# Designing an antibody Fv against a DUF3168 protein

The target is a DUF3168 domain-containing protein from Laribacter hongkongensis, or possibly one domain of it. The binding site combines helical surfaces with neighbouring loops and strands.

Target sequence: MASPEEKLVAAVSPLCAGRLFPDFAPLGTLRPYAIWQQVGGTDVVFVDGDTADQLGVRFQIEVWADTRQQASMLMRQIAATLSAPPVLAESQGGAAARTDDANLRGSMQDFIIWGDA

Starting Fv: VH: DVQLQESGPSLVKPSQTLSLTCSVTGDSITRGFWSWIRKFPGNRLEYMGYVWLFGTTYYNPSLKSRISITRDTSKNQYYLDLNSVTTEDTATYYCANTFRGYWGQGTLVTVSA VL: DIVLTQSPATLSVTPGNSVSLSCRASQSVYIHLHWYQQKSHESPRLLIKFASILESGIPSRFSGSGSGTDFTLSINSVETEDFGMYFCQQVYGDDFTFGGGTKLEIK

Co-folded model of the target and the binder:
């Protein structure tokens, strides 16, 4: 029904006020925001006697916020939402803390999401 | 199912503060972005602002420093205060989580002397 | 700020015919666009989220398409219950603006 990318966007965008971007956020983007990238190979699964194709895609999600508490809680909420129905993503390792020169606080985590081709 | 319900006065005098409450059931306001939106006569909708994690807010710049959005997570409620109202603030006020498509029923607030 | 321009402002249609409503953004909003229906004295009803995803409980005669700056809401075989106002909303980046609306009315 939905592609892995569509599942990711529908689940994550509400948790970051629509500030969900591929690769990079636009300059001057308010916090919080999230960035996603496809970082692994694509798995294809065919169901016998069915024309539907399934894809498993590994995504890396980074969230950025003004405080460590915000970044950590936001990633926790993203992971919980992605691992629940309807997405049922597979979390890949724990969240990793990040910082940058702009005094922003980041959290990064990978997920495998399955969906239609 | 998630339900949102606005409550507060239907009539406010100019220069006073408009105060509204949104009561949320079926979901926790500790998750996501909880908004106030108003609809003016003539069907124009304006996004007023939201409250997010730990009470962090966003306000529409057109409302400048007149607006305050707060929350009480123990009651699962969030609030709108709009200061120094004029007749131009007459509108139907909605609480909403527009990123998930949840809206309250709306409450008409009239500002008149 | 991102301006959403809806056209036409009013659309007259005979029930059973199909229509398309337009929403154009002044800059790209990718797929972060929602469509709402609002009837007199009711709250907005979400129809389509993220440009093309039909909300649960919404009839399949509604569909959405587009990305970037140009978006379309389509209604196949309009029913009498479909008449009312239709708004688009963008939820991209730092502002969250609405279109001016299209009134769908009986011809």
């Amino acid at each position: 029904m939905a592609s892995p990318e569509e599942k990711l966007v529908a689940a994550v965008s509400p948790l970051c006020a629509g500030r969900l971007f591929p690769d990079f956020a636009p300059l001057g983007t308010l916090r919080p925001y999230a960035i996603w990238q496809q970082v692994g190979g694509t798995d294809v699964v065919f169901v016998d006697g069915d024309t539907a194709d399934q894809l498993g895609v590994r995504f890396q999600i980074e969230v950025w916020a003004d405080t460590r508490q915000q970044a950590s809680m936001l990633m926790r909420q993203i992971a919980a939402t992605l691992s629940a129905p309807p997405v049922l993503a597979e979390s890949q390792g724990g969240a990793a803390a990040r910082t940058d020169d702009a005094n922003l606080r980041g959290s990064m985590q990978d997920f495998i999401i399955w969906g239609d081709a | 199912d998630v339900q949102l319900q606005e409550s507060g006065p239907s009539l406010v005098k100019p220069s006073q503060t408009l105060s509204l409450t949104c009561s949320v059931t079926g979901d926790s306001i500790t998750r996501g972005f909880w908004s106030w939106i108003r609809k003016f006569p003539g069907n124009r909708l304006e996004y007023m602002g939201y409250v997010w994690l730990f009470g962090t807010t966003y306000y529409n710049p057109s409302l400048k420093s007149r607006i305050s959005i707060t929350r009480d997570t123990s009651k699962n409620q969030y609030y709108l205060d709009l200061n120094s109202v004029t007749t131009e603030d007459t509108a139907t006020y909605y609480c909403a989580n527009t990123f998930r498509g949840y809206w309250g029923q709306g409450t008409l607030v009239t500002v008149s002397a | 700020d991102i301006v959403l321009t809806q056209s036409p402002a009013t659309l007259s249609v005979t029930p059973g015919n199909s229509v398309s409503l337009s929403c154009r953004a002044s800059q790209s909003v990718y797929i972060h666009l929602h469509w709402y229906q609002q009837k007199s004295h009711e709250s907005p009803r979400l129809l389509i989220k993220f440009a093309s995803i039909l909300e649960s409980g919404i009839p399949s005669r509604f569909s959405g398409s587009g990305s970037g700056t140009d978006f379309t809401l389509s209604i196949n075989s309009v029913e009498t219950e479909d008449f009312g106002m239709y708004f688009c909303q963008q939820v991209y980046g730092d502002d969250f603006t609405f279109g001016g609306g299209t009134k769908l009315e009986i011809k």

Residues are numbered sequentially along each chain, without an antibody numbering scheme. Binder residues carry the prefix VH or VL; all others belong to the target. The site centres on the stretch from Val9 to Phe21, flanked by a loop containing Leu30 and Pro32 and a helix bearing Gln70, Met73 and Leu74.

Every structure here comes from a model, and every effect on binding is predicted from it rather than measured. Each candidate is built from, and compared with, the current lead, initially the starting Fv.

## 1. What does VH G32Y do to the interface?

VH Gly32, in CDR-H1, only grazes Gln77. With tyrosine here, computed binding goes up, and the candidate becomes the current lead.

The new ring packs against Pro14 and Leu15, probably covering nonpolar surface that glycine cannot reach. Nearby, VH Phe33 trades Leu15, Cys16 and Pro32 for Pro14, while VH Trp52 gains contact with Cys16 and a hydrogen bond to the Leu15 backbone.

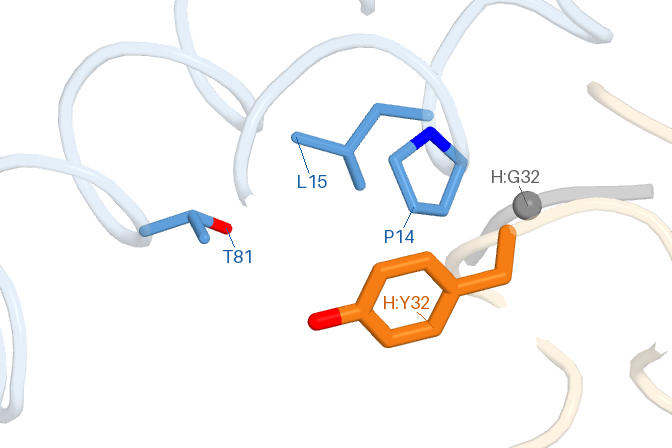
VH G32Y beside Pro14, Leu15 and Thr81, with the old residue in gray, the new side chain in orange and target residues in blue. These views use one predicted model apiece and draw its polar contacts as dashes; some don't hold up in repeat predictions, and the text doesn't count them.

## 2. How does VH F99T fare in CDR-H3?

VH Phe99 rests against Ser13, Pro14 and Gly18. The modelled interface improves with threonine, so this substitution is carried forward too.

VH Thr99 merely brushes Pro14, and VL Tyr92 loses Pro26. However, VH Trp52 now meets Arg19, VL Tyr30 meets Trp36, and VL Ile31 meets Val9. Removing a bulky ring may let the surrounding loops settle more comfortably.

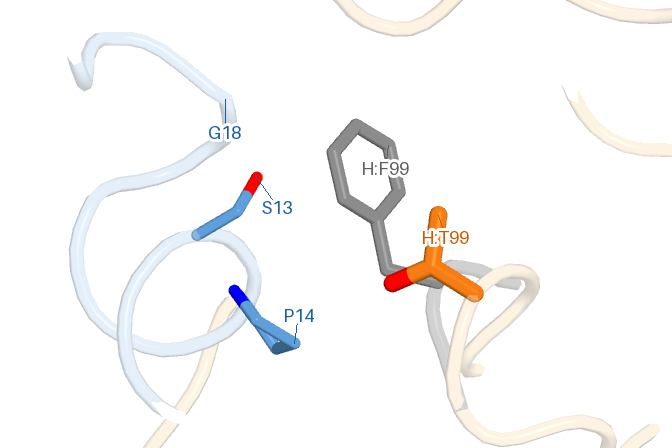
VH F99T with Ser13, Pro14 and Gly18.

## 3. What happens when VH Y32G joins VH F33Y?

In CDR-H1, VH Tyr32 covers Pro14 and Leu15, and VH Phe33 covers Pro14 and Ala17. The candidate is far less likely to bind, by the model, and is set aside.

The Fv docks differently, with VH Gly32 hardly reaching Pro14 and VH Tyr33 lying on Cys16, Ala17 and Pro32. Undoing the earlier gain plausibly contributes, but this pair cannot separate the two effects.

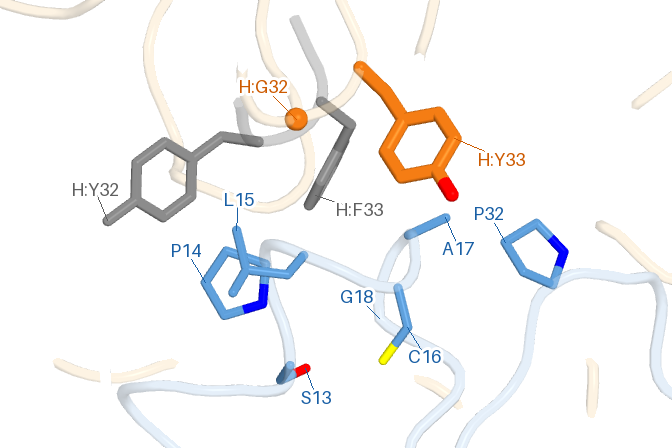
VH Y32G and VH F33Y with target residues Ser13 through Gly18, and Pro32.

## 4. What comes of pairing VH L53I with VL Y30R?

VH Leu53, in CDR-H2, contacts Met73 and Leu74; VL Tyr30, in CDR-L1, contacts Trp36. Computed binding goes down sharply, and the current lead stays.

The model finds no reliable docking arrangement, so there are no new contacts to interpret. Either the reshaped aliphatic side chain or the exchange of a ring for a positive charge could be responsible.

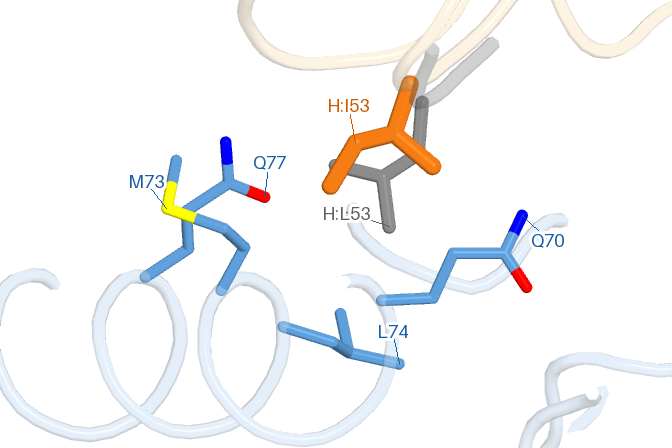
VH L53I with Gln70, Met73, Leu74 and Gln77.

## 5. Does VL I53L make a difference?

VL Ile53, in CDR-L2, lightly touches Glu6 and Ala10. Computed binding stays about level, and the substitution is not kept.

Leucine packs against Ala2 and Glu6, but these contacts at the edge of the site apparently add little.

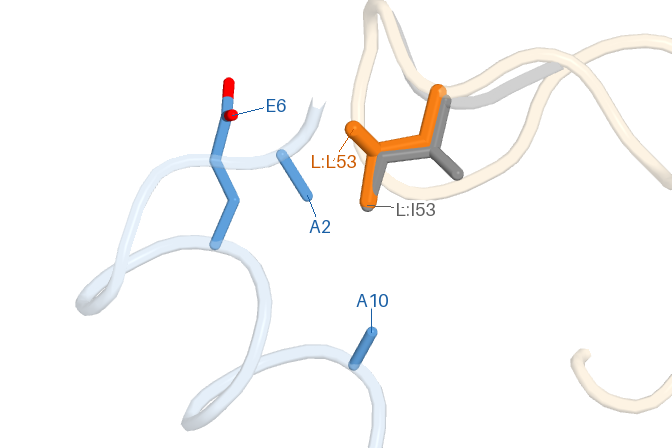
VL I53L with Ala2, Glu6 and Ala10.

## 6. How does the model respond to VH R100V?

VH Arg100, in CDR-H3, leans on Pro14. With valine, the modelled interface deteriorates, so arginine remains.

Valine still contacts Pro14, and VH Thr99 now packs there too. The contacts do not explain the decline.

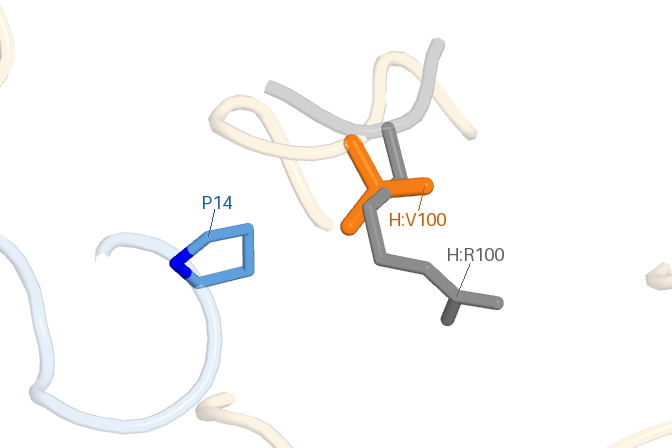
VH R100V beside Pro14.

## 7. What follows from VL F50L?

VL Phe50, in CDR-L2, spans Val9, Ala10, Ser13 and Pro14. The leucine candidate is much less likely to bind, by the model, and is dropped.

Leucine only skims Ser13 and Gly18, and the Fv shifts. VH Phe33 moves from Pro14 to Leu15, Cys16 and Pro32, while VH Tyr50 loses Ala17 and its hydrogen bond to Arg19. A broad, flat ring against the helix seems to hold the whole Fv in position.

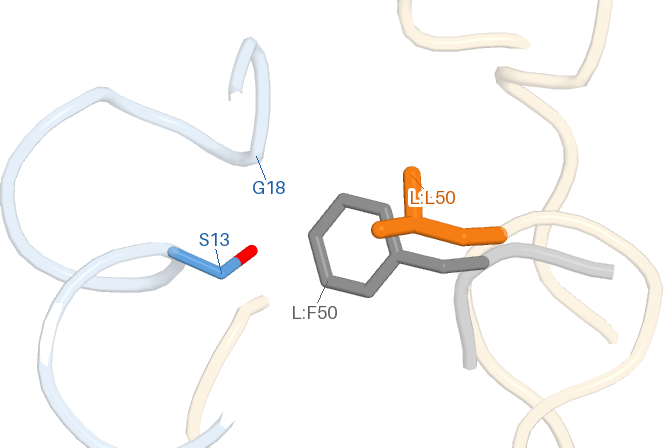
VL F50L with Ser13 and Gly18, the old binder overlaid on the new pose.

## 8. What does VH F33Y do alone?

This substitution adds a hydroxyl to the ring contacting Pro14 and Ala17. Computed binding goes down steeply, so phenylalanine stays.

Tyrosine keeps both contacts and VL Ile31 gains Glu6, but VH Leu53 loses Leu74 and VL Asp94 loses its hydrogen bond to the Leu30 backbone. The hydroxyl may be hard to accommodate here. This change alone could account for the decline in candidate 3.

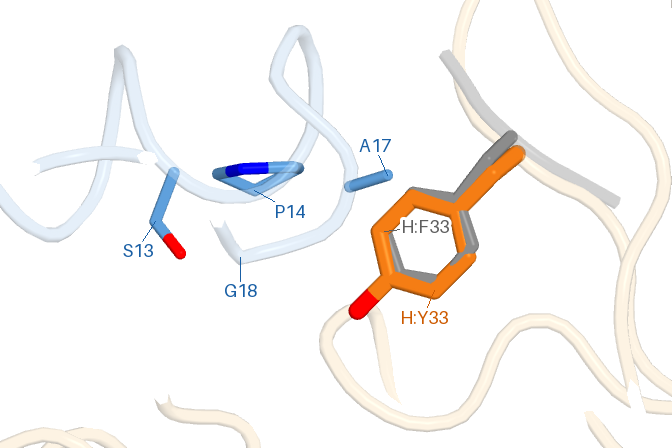
VH F33Y with Ser13, Pro14, Ala17 and Gly18.

## 9. What does VH L53I do alone?

VH Leu53 reaches both Met73 and Leu74. With its isomer, the modelled interface deteriorates, and the current lead is unchanged.

Isoleucine retains only Met73, perhaps because branching nearer the backbone suits this helix less well. The decline is milder than in candidate 4, suggesting that VL Y30R added to that loss.

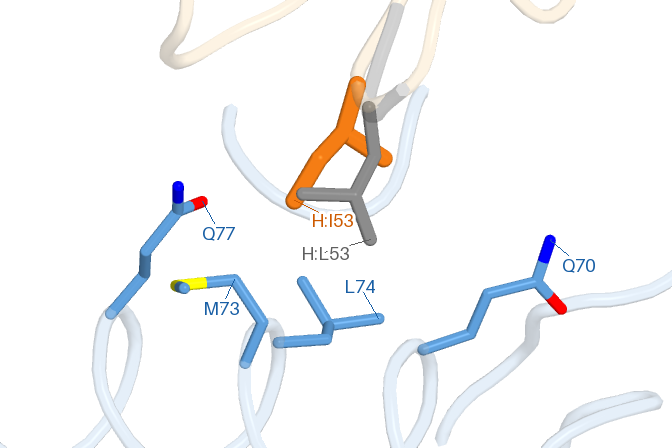
VH L53I with Gln70, Met73, Leu74 and Gln77.

## 10. How do VL Y30H and VL F50I fare together?

VL Tyr30 sits against Trp36, and VL Phe50 against Val9, Ala10, Ser13 and Pro14. Computed binding goes down, and neither substitution is kept.

Histidine contacts Pro26 instead, while isoleucine just grazes Val9, Ser13 and Gly18. The Fv shifts, and VH Trp52 loses its hydrogen bond to Leu15. The resemblance to candidate 7 points toward the missing phenyl ring, although histidine's share is unknown.

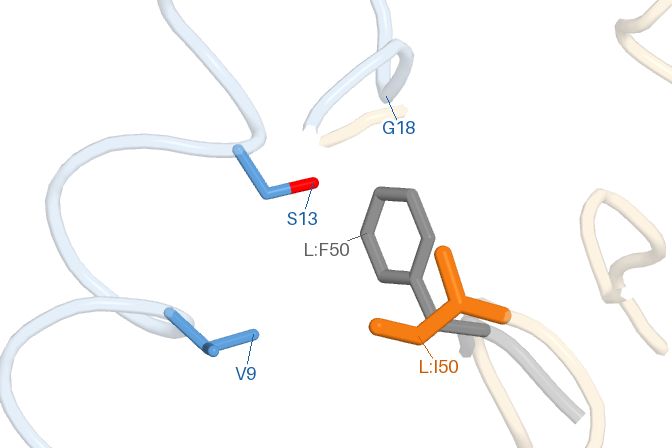
VL F50I with Val9, Ser13 and Gly18, the old binder overlaid on the new pose.

## 11. What is the effect of VH Y32F with VL F50D?

VH Tyr32 lies on Pro14 and Leu15, and VL Phe50 along the helix from Val9 to Pro14. The modelled interface deteriorates badly, and the current lead stands.

VH Phe32 preserves both contacts, but VL Asp50 scarcely reaches Ser13 and Gly18. Again the Fv shifts, separating VH Trp52 from Leu15. A small, charged side chain on this largely nonpolar patch is the likelier cause, though neither change is tested alone.

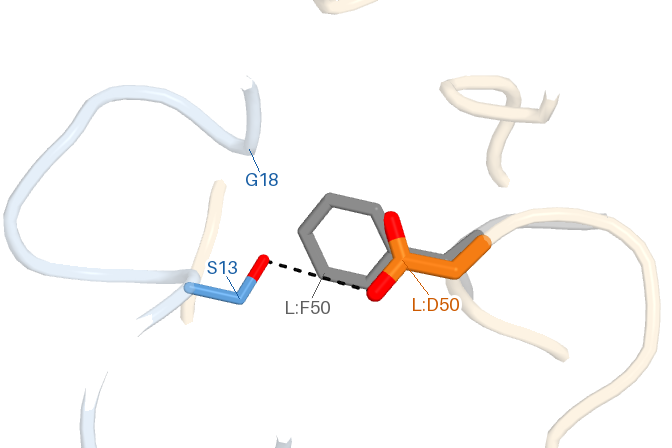
VL F50D with Ser13 and Gly18, the old binder overlaid on the new pose.

## 12. Where does VH R100K take the design?

Lysine shares the positive charge of VH Arg100, which contacts Pro14. The candidate is less likely to bind, by the model, and is discarded.

As with valine, the Pro14 contact survives and VH Thr99 joins in. Charge alone apparently cannot replace arginine.

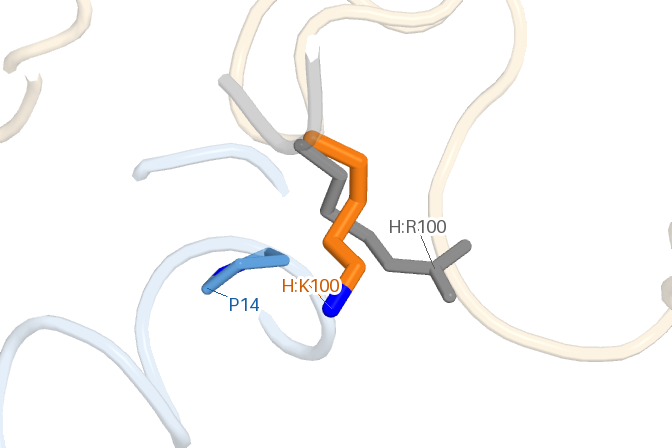
VH R100K beside Pro14.

## 13. What about VH R100N?

Here the arginine against Pro14 becomes a short, neutral amide. Computed binding goes down, so arginine is retained.

Asparagine makes no stable target contact, although VH Thr99 gains Pro14, VL Ile31 gains Glu6, and VL Ile53 gains Ala2. Since valine and lysine also do worse while touching Pro14, arginine's advantage may lie elsewhere, perhaps in supporting the loop's shape.

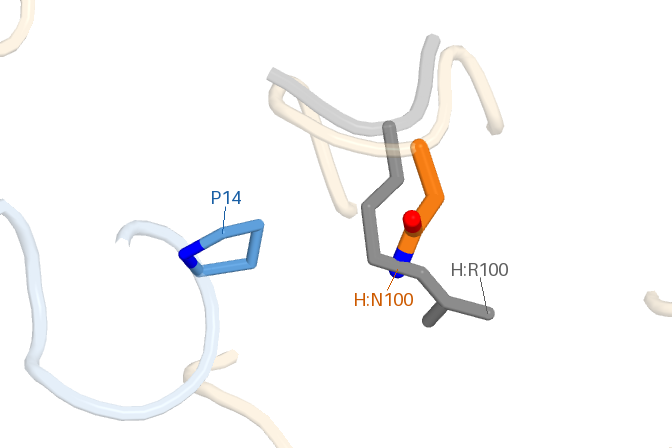
VH R100N beside Pro14.

## 14. How does VL Y92T affect CDR-L3?

VL Tyr92 packs against Phe21. With threonine, the modelled interface deteriorates, and the substitution is left behind.

Threonine only brushes Ala17, Gly18 and Arg19. VL Gly93 loses its backbone hydrogen bond with Gly18, and VL Asp94 its salt bridge to Arg19. New contacts, including a hydrogen bond from VL His32 to Ser13, do not compensate. The aromatic pairing probably steadies this loop.

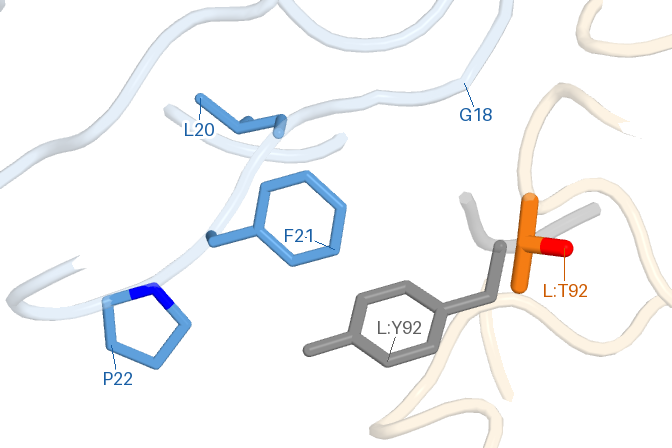
VL Y92T with Gly18, Leu20, Phe21 and Pro22.

## 15. What results from VH T56I plus VL D94N?

VH Thr56, in CDR-H2, grazes Gln70. VL Asp94, in CDR-L3, forms a salt bridge with Arg19, packs on Leu30 and hydrogen-bonds to its backbone. Computed binding goes up, making this candidate the current lead.

Isoleucine packs against Pro32. Asparagine gives up the salt bridge but hydrogen-bonds to the backbones of Gly28 and Leu30, and contacts Thr29 and Leu30. Added nonpolar packing could help, as could an amide that both donates and accepts hydrogen bonds; neither substitution can be credited separately.

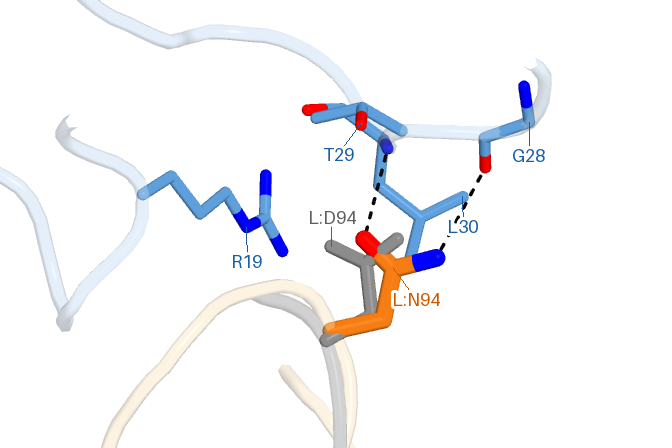
VL D94N with Arg19, Gly28, Thr29 and Leu30.

## The resulting design

Candidate 15 is the best overall, carrying VH G32Y, VH F99T, VH T56I and VL D94N. Its interface is confidently modelled, and its computed binding is far above that of the starting Fv.

Final Fv: VH: DVQLQESGPSLVKPSQTLSLTCSVTGDSITRYFWSWIRKFPGNRLEYMGYVWLFGITYYNPSLKSRISITRDTSKNQYYLDLNSVTTEDTATYYCANTTRGYWGQGTLVTVSA VL: DIVLTQSPATLSVTPGNSVSLSCRASQSVYIHLHWYQQKSHESPRLLIKFASILESGIPSRFSGSGSGTDFTLSINSVETEDFGMYFCQQVYGNDFTFGGGTKLEIK

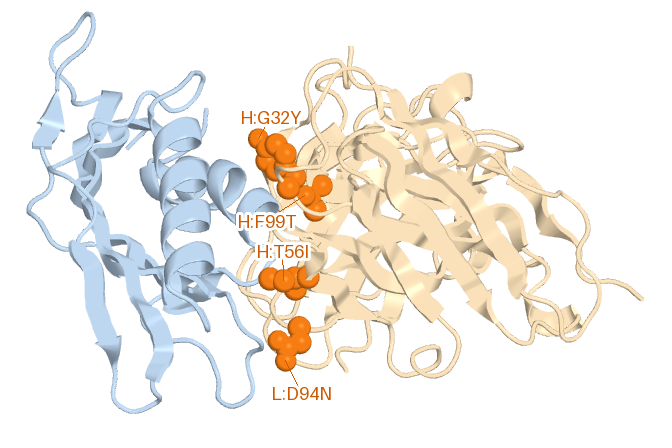
The final complex, with the target in pale blue, the binder in pale orange and the substituted side chains as orange spheres.

## What this target wants from a binder

The predictions favor aromatic rings along the central stretch: VL Phe50 over Val9, Ala10, Ser13 and Pro14, VH Tyr32 over Pro14 and Leu15, VH Phe33 over Pro14 and Ala17, and VL Tyr92 against Phe21. VH Trp52 and VH Tyr50 add packing and hydrogen bonds, though neither is varied.

Around this core, the model prefers leucine at VH 53 for Met73 and Leu74, small threonine over phenylalanine at VH 99, and arginine at VH 100. It also favors, as a pair, nonpolar VH Ile56 against Pro32 and polar VL Asn94 along the Gly28 to Leu30 backbone.

The predictions argue against removing the rings at VL 50 or VL 92, adding a hydroxyl at VH 33, and assuming that similar side chains are interchangeable at VH 53 or VH 100.